# Side-chain swaps in a minibinder against a Balneatrix alpica hydrolase

The starting design is a 79-residue helical minibinder that lays its second helix across a loop-rich surface of an alpha/beta fold hydrolase from Balneatrix alpica. Structures and outcomes are computed rather than measured, with binding changes reflecting how a structure prediction model rates each variant's interface.

Target sequence: MVNSEVDIVLLHGAGAGHGSAFLLQLARELSAFAAVEPLTLAYMQEMEASGRRRPPPRFERLQEELQARLDQRARSCWLVGKSMGGRLAMALRPHPRVCGAVALGYPLHPPGKKQQLRLPPLQCSAKPGLILQGQRDPFGQPQEFVALALPSQVQLQGVEGADHDWRTPVGGMSLAALLRQASLDIATFIKNTDTK

Starting design: MSEAFYQHLQNIRDQKEFLQKLIIEEGLTSEEDFDGVIGDLFEQMTDVEDVSDEEYEALAEEVLEMGEELEELIKELRQ

Computed backbone of the complex, before any changes:
């Protein structure tokens, strides 16, 4: 049995945990090169256990929870997250056990509210960050990120045809195909960062 | 209720209206589609600041009600 030298902590979005098609497929693809640890936040655990929908707490509470979970780790890790989970991943880059972060669909602003920017997570650390952003994402299109003065260690890649949940128009790439490519891009990003 | 409460409520209502249009225009009918839609609506709660605990609870109840409305819309489109 070959153990991976890279640990990935995988973070879910606001509405569904690690049982979603998106995260199940992403975890499978990442497992080709990393030890993947799905992390379920407490509000999501309660929602899954009760069968009742539950909105998340304030972002600061989510940050505190993730901080406490990371404090318990002996090994360093990369944080990889979808949407809200990606925002949280970026925000926790300052933590001593975090090597860097990847956001799949970073929710830069609410749709139609382009002045309500969620910038601090992208500006809070010199550690590497990768944003994989759908070209049709109403929470922020790639050109909106290019227009920002982001730190150079935060890199952006567009995902062709994809919206916020990586749905594509008829004839576009499937979710599975997009996530396979994303996993290869993530592996490359991590590898290029480790050679420094 | 404070001015901050009404501003957050309006922001959440605007988001719900956007998501309702998205559901219709894109023909969103799957369980995965609903998980995405509810997640987008729920994320608004992570930005709520400057309100009392009572106001926060009231906003959470509004968000849950709006989520139920969006779920019913998706179910209707699914047939």
């Amino acid at each position: 049995m070959v153990n991976s030298e890279v640990d990935i902590v995988l973070l879910h979005g606001a509405g569904a945990g690690h049982g979603s098609a998106f995260l199940l497929q992403l975890a499978r693809e990442l497992s080709a090169f990393a030890a993947v640890e799905p992390l379920t936040l407490a509000y999501m655990q309660e929602m899954e256990a009760s069968g009742r929908r539950r909105p998340p707490p304030r972002f600061e509470r989510l940050q505190e929870e993730l901080q406490a979970r990371l404090d318990q780790r002996a090994r360093s890790c990369w944080l990889v997250g979808k949407s809200m989970g990606g925002r949280l991943a970026m925000a926790l880059r300052p933590h001593p056990r975090v090597c860097g972060a990847v956001a799949l669909g970073y929710p830069l602003h609410p749709p139609g509210k382009k002045q309500q920017l969620r910038l601090p997570p992208l500006q809070c650390s010199a550690k590497p960050g990768l944003i994989l952003q759908g070209q049709r994402d109403p929470f922020g299109q790639p050109q909106e990120f290019v227009a920002l003065a982001l730190p150079s260690q935060v890199q952006l890649q567009g995902v062709e045809g994809a919206d916020h949940d990586w749905r594509t128009p008829v004839g576009g790439m499937s979710l599975a195909a997009l996530l396979r490519q994303a996993s290869l891009d993530i592996a490359t990003f991590i590898k290029n960062t480790d050679t420094k | 209720m404070s001015e901050a409460f009404y501003q957050h409520l309006q922001n959440i209502r605007d988001q719900k209206e956007f998501l309702q249009k998205l559901i219709i225009e894109e023909g969103l009918t799957s369980e995965e589609d609903f998980d995405g839609v509810i997640g987008d609506l729920f994320e608004q709660m992570t930005d709520v600041e400057d309100v009392s605990d009572e106001e926060y609870e009231a906003l959470a109840e509004e968000v849950l009600e709006m989520g139920e409305e969006l779920e019913e819309l998706i179910k209707e489109l699914r047939q």

On the binder's helix 2, F42 rests against the target loop from R53 to P56, while E43 and D47 pair with target R87. Helix 1 reaches target P111, K113 and P138, and helix 3 lies along the stretch from target R53 to R58. Each design below is made from, and compared with, the best one so far, called the incumbent.

## L22I and F42D

Binder L22, in helix 1, only grazes target R167, whereas binder F42 lies against target R53, R54, P55 and P56. With both swaps, predicted binding is far weaker. I22 has no steady contact, and D42 keeps only target P55. The pose shifts, and binder N11 and D14 lose target K113. A small, charged aspartate probably cannot replace a ring nested among prolines and arginine stems, although neither swap is tested alone.

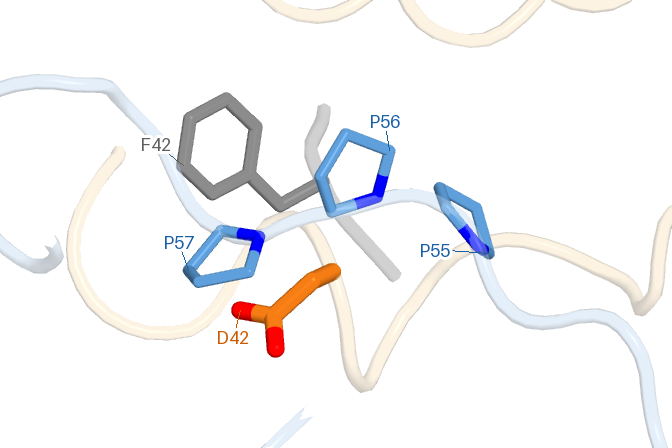
F42D near target P55, P56 and P57, with the old binder laid onto the new pose, the old side chain gray, the new one orange and target residues blue. The close-ups each come from a single predicted structure, whose polar contacts are dashed; some don't hold up in repeat predictions, and the text doesn't count them.

## L28I and Y56F

Binder L28, in the loop after helix 1, leans on target R167. Binder Y56, in helix 3, rests on target R58 and hydrogen-bonds to the backbone of target P56 and R58. Computed binding goes down sharply. In a shifted pose, I28 leaves the target, F56 meets target G15, R53 and R54, and binder N11 and D14 release target K113. Either the lost loop contact or the missing hydroxyl could be responsible.

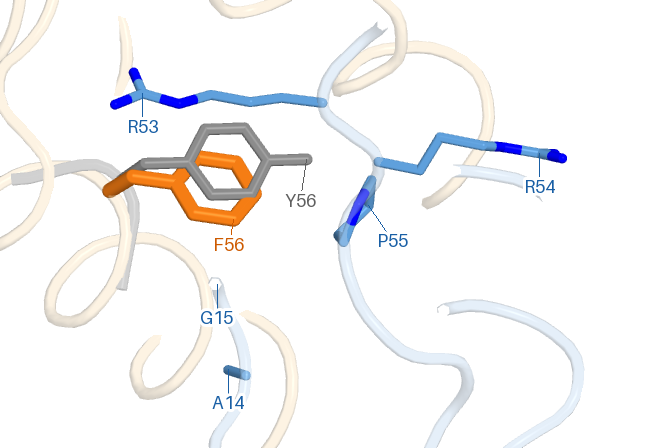
Y56F near target G15, R53 and R54, with the old binder laid onto the new pose.

## E32L and D33E

Early in helix 2, binder E32 brushes target A21, and binder D33 forms a salt bridge with target R167. This design is predicted to bind worse. L32 finds no steady partner, E33 only skims R167, and binder L28 loses that arginine too. Some helix 1 packing also disappears. Glutamate keeps the charge but may be too long for this bridge, though E32L could share the blame.

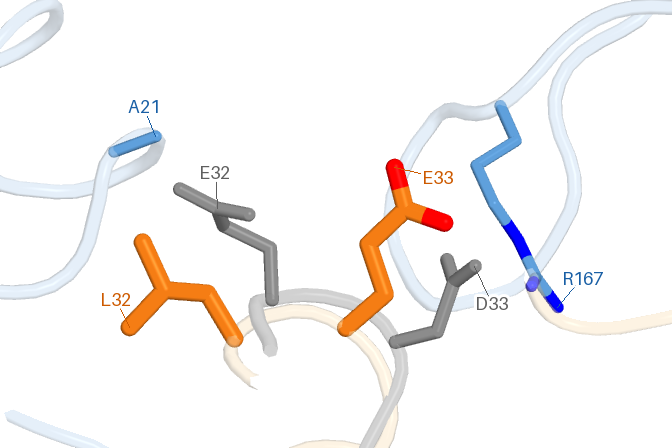
D33E and E32L with target A21 and R167.

## E32D and T46I

Binder E32 has only its light contact with target A21. Binder T46, late in helix 2, sits against target P56 and F59, hydrogen-bonding to target R87 and, backbone to backbone, to F59. Predicted binding is about the same, so the incumbent stays. D32 still brushes A21. I46 keeps the packing and backbone bond and adds target M84, but loses the bond to R87, and binder E43 loses its bridge there. Added nonpolar contact may offset the polar losses.

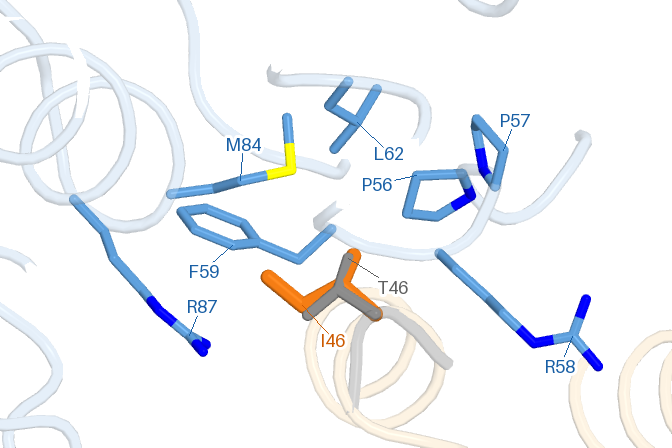
T46I among target P56, F59, M84 and R87.

## D40E and E43V

In mid-helix 2, binder D40 touches target F139 and lies near the like-charged target D165. Binder E43 bridges to target R87, hydrogen-bonds to target S83 and contacts target M84 and P107. The pair lowers computed binding. E40 has the same neighbors as before, while V43 touches only F139. Removing an acid beside a target arginine is the likelier cause, but it is not isolated.

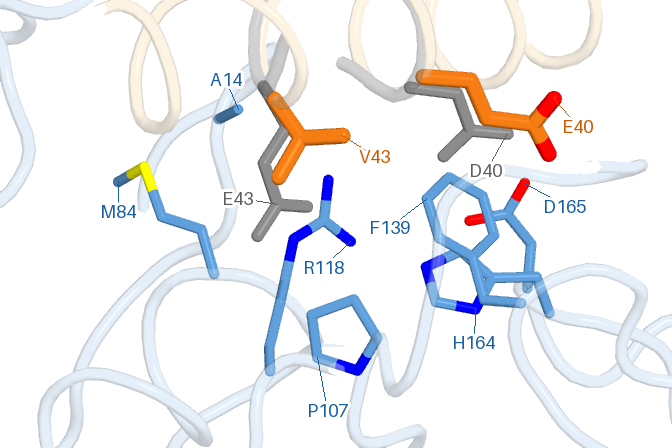
E43V and D40E near target M84, P107, F139 and D165.

## L28T and V51Y

Both binder positions lie in loops, with L28 against target R167 and V51 just reaching target R58. Predicted binding is much weaker. T28 loses its contact, and Y51 gets no more from R58 than valine did. Binder N11 trades its hydrogen bond to target K113 for one involving backbone, and binder D14 loses that lysine. A new bond from binder E32 to the backbone of target A21 does not compensate. Losing the leucine is again a plausible cause, though the bulky tyrosine may contribute.

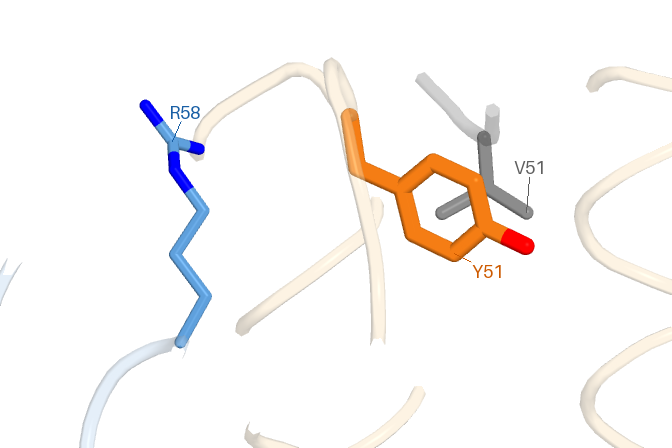
V51Y beside target R58.

## F18A and L28V

Binder F18, in helix 1, covers target P111 and P138, and binder L28 meets target R167. With both made smaller, the design is predicted to bind worse. Neither new side chain holds a steady contact, and binder D14 no longer lies against target K113. Lost nonpolar contact probably explains the decline, but the share of each swap is unknown.

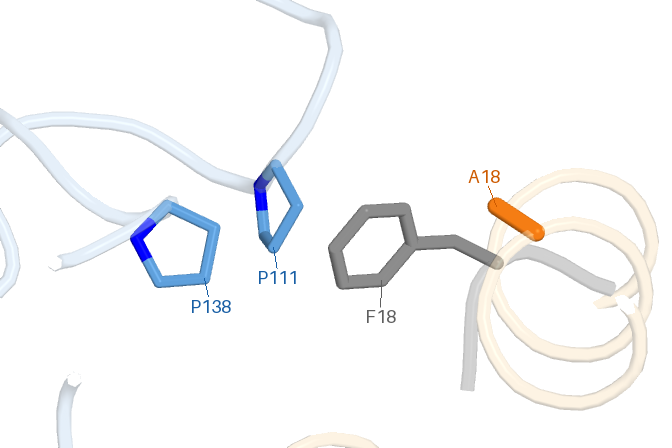
F18A with target P111 and P138.

## E43D

This swap shortens binder E43, which contacts target S83, M84, R87 and P107, by one methylene. Computed binding goes up, and the design becomes the incumbent. D43 gives up the glutamate's contacts and forms a salt bridge with target R118. Together with the earlier valine design, this suggests that the site favors a negative charge and accommodates it better on a shorter side chain.

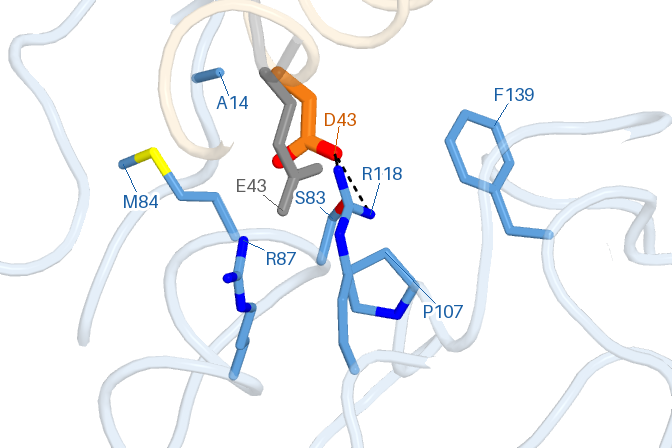
E43D among target S83, M84, R87, P107 and R118.

## N11E

Binder N11, in helix 1, hydrogen-bonds to target K113. Glutamate here makes predicted binding weaker than that of the E43D incumbent. E11 only skims target K113 and Q116, binder D14 loses its salt bridge to K113, and binder F18 slips off target P138. An extra acid near a lysine looks attractive, but it may repel D14, a helical turn away, and unsettle the existing pairing.

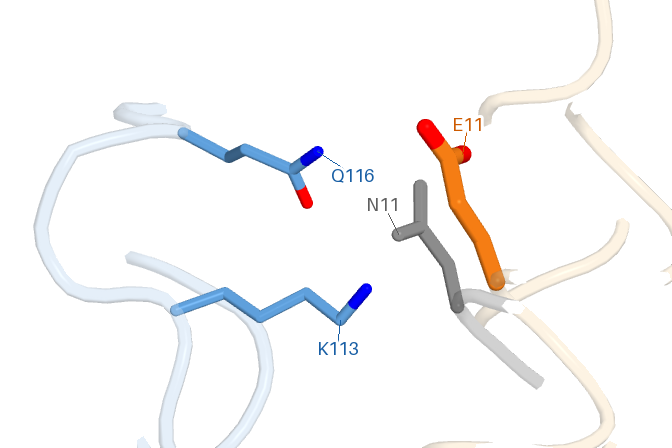
N11E near target K113 and Q116.

## D35G

Binder D35, in helix 2, rests against target A16. Computed binding falls with glycine in its place. G35 has no steady contact, and the losses spread along the helix: binder I38 leaves target G15, binder M45 leaves target P55, and binder T46 loses its backbone bond to target F59. New hydrogen bonds to target P57 and R58 do not make up for this. Glycine removes the side chain and probably loosens the helix as well.

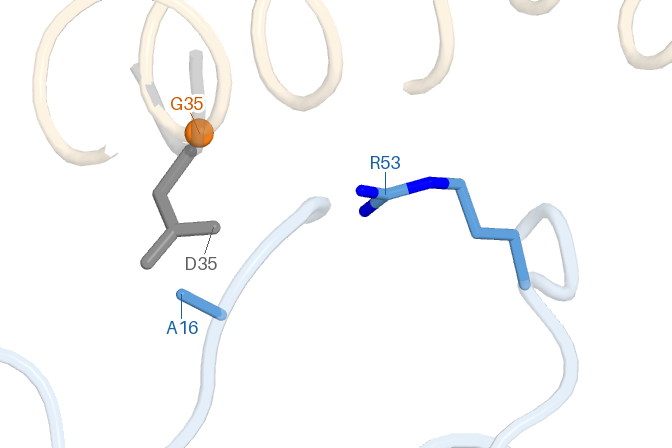
D35G with target A16 and R53.

## F34W and Q44F

On helix 2, binder F34 lies against target R53 and binder Q44 against target P110. The result is weaker predicted binding. W34 keeps R53 without gaining a partner, while F44 loses P110 and only grazes target R118. The added aromatic bulk seems to find nothing to fill, though either swap could carry the cost.

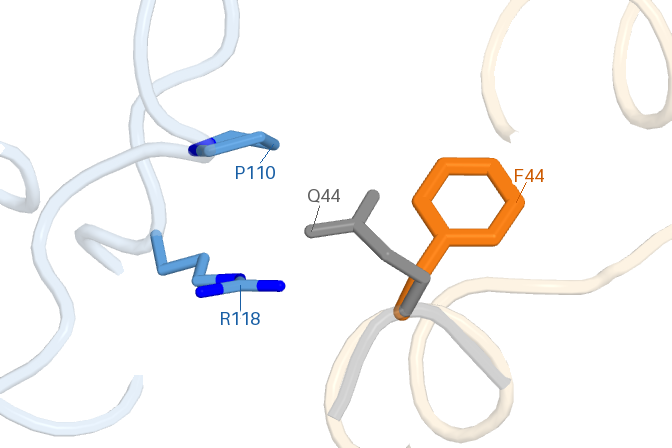
Q44F near target P110 and R118.

## Q15M and D35L

Binder Q15, in helix 1, touches target P111, and binder D35 touches target A16. This design is predicted to bind better, so both swaps join E43D in the incumbent. M15 spans target P110, P111 and F139, and L35 reaches target S20 as well as A16. Binder D43 gains target M84 and a bridge to target R87, and binder V48 gains a backbone hydrogen bond to target R58. The bond from binder N11 to target K113 and the bridge from binder D53 to R58 are lost. Nonpolar, helix-friendly side chains probably suit these largely nonpolar patches, but neither swap can take the credit alone.

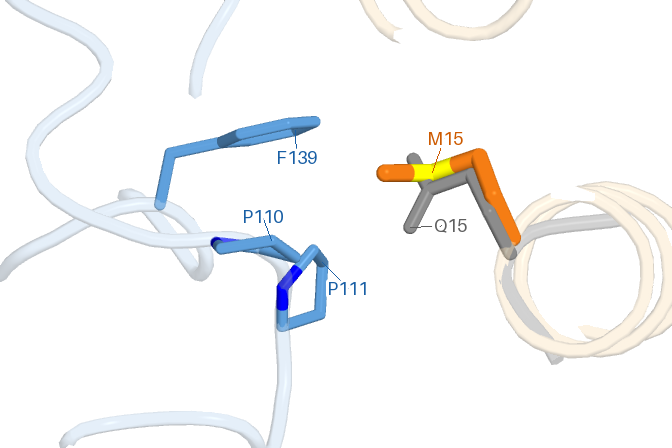
Q15M with target P110, P111 and F139.

## Y56F

In the new incumbent, binder Y56 hydrogen-bonds to the backbone of target P56 and lies along target P57 and R58. Removing its hydroxyl leaves computed binding essentially unchanged, and the swap is not kept. F56 retains the packing, while binder D43 loses its bridge to target R87. The hydroxyl appears dispensable, which points toward L28I as the trouble in the earlier pair, although the background sequence has since changed.

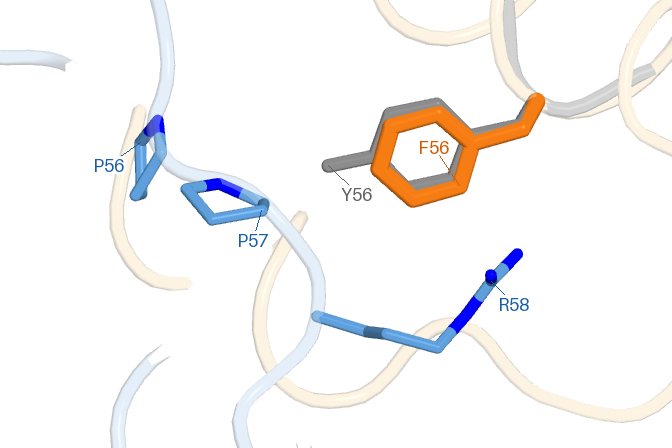
Y56F beside target P56, P57 and R58.

## Q44R

Binder Q44 now makes only glancing contact with target P110 and R118. With arginine, the design is predicted to bind about as well, and the incumbent stands. R44 settles against P110 and hydrogen-bonds to target Q116, but brings its positive charge close to R118. Binder D43 loses target M84 and R87, and binder V48 loses its bond to target R58. The gains and losses plausibly cancel.

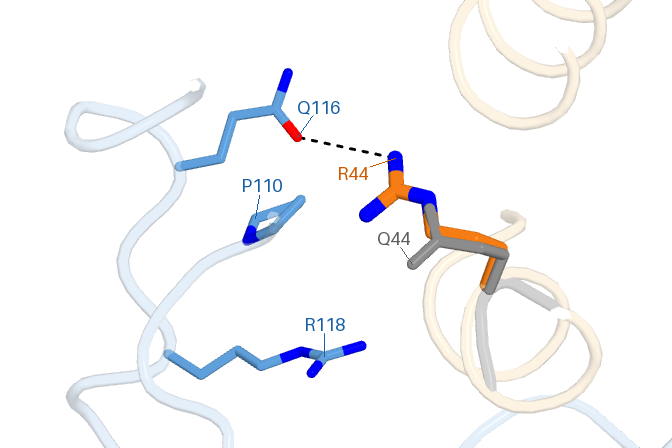
Q44R near target P110, Q116 and R118.

## D14F

Binder D14, in helix 1, lies against target K113 and forms a salt bridge with it. Predicted binding holds roughly level with phenylalanine, which is not carried forward. F14 still touches the lysine, perhaps replacing charge attraction with contact along its hydrocarbon stem. Loss of this bridge is therefore unlikely, on its own, to explain the earlier large declines.

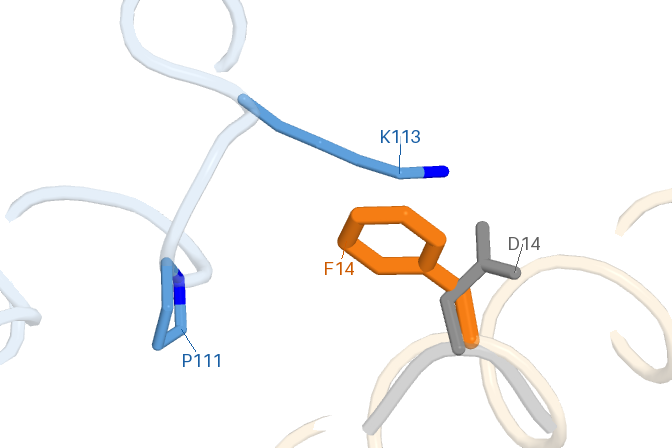
D14F with target P111 and K113.

## L28W

Binder L28 still leans on target R167 from its loop. Computed binding hardly moves with tryptophan, so leucine stays. W28 keeps the contact that isoleucine, threonine and valine all lost. Those residues branch close to the backbone, so this position may need a side chain that carries its bulk farther out.

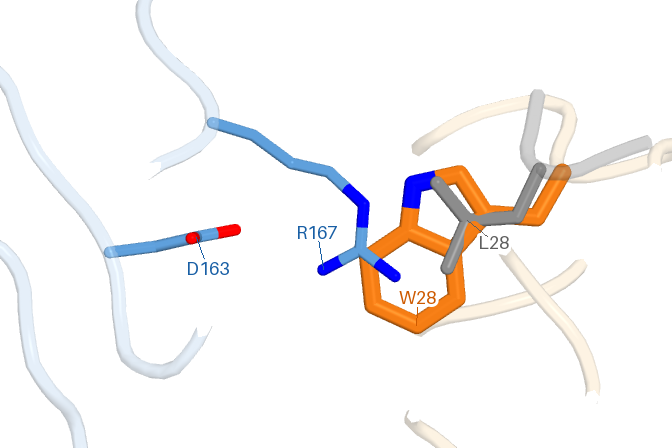
L28W near target D163 and R167.

## F42Y and Y56A

Binder F42 contacts target A14 and the loop from R53 to P56, while binder Y56 engages target P56, P57 and R58. The design is predicted to bind much like the incumbent and does not replace it. Y42 keeps the loop but not A14, and A56 has no steady contact. Binder V48 and V51 lose their backbone bonds to target R58, and binder D43 loses its bridge to target R87. The contacts do not explain why so much loss costs so little, though the retained ring at position 42 may matter more than the one at 56.

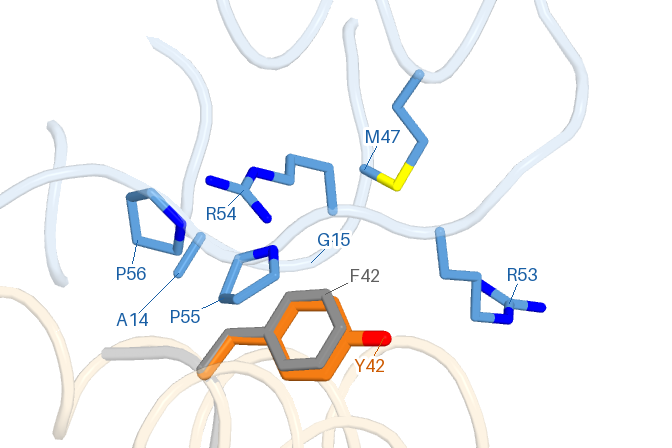
F42Y among target A14, R53, R54, P55 and P56.

## The design with Q15M, D35L and E43D

The best design overall carries Q15M, D35L and E43D. Its predicted binding is stronger than that of the start, and its interface is modelled with confidence.

Final design: MSEAFYQHLQNIRDMKEFLQKLIIEEGLTSEEDFLGVIGDLFDQMTDVEDVSDEEYEALAEEVLEMGEELEELIKELRQ

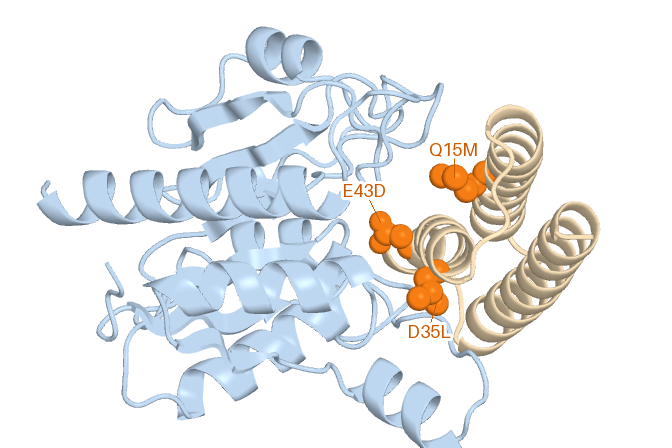
The whole final complex, with the target pale blue, the binder pale orange and the side chains changed by Q15M, D35L and E43D as orange spheres.

## What the target wants from a binder

The predictions favor an interface carried by helix 2, with an aromatic ring at binder position 42 against the target's R53 to P56 loop and acids facing target R87 and R118. Aspartate at binder position 43 is the only gain traced to a single swap. Binder D47 meets the same arginines but is never varied.

Around that center, the predictions favor nonpolar side chains: binder M15 and F18 on the patch formed by target P110, P111, P138 and F139, and binder L35 by target A16 and S20. Target R167 appears best served by leucine or tryptophan at binder position 28 and aspartate at 33. Most of these preferences come from paired swaps and are correspondingly less certain. Binder positions 14, 46 and 56 tolerate some change, and 44 accepts arginine, all without predicted gain.

The clearest things to avoid in the binder are glycine at 35 and glutamate at 11. The paired designs also argue against removing the rings at 18 and 42, replacing the acid at 43 with valine, or placing a beta-branched residue at 28. Although the site is rich in arginine and lysine, extra negative charge does not by itself improve predicted binding: the predictions favor well-placed acids surrounded by nonpolar contact.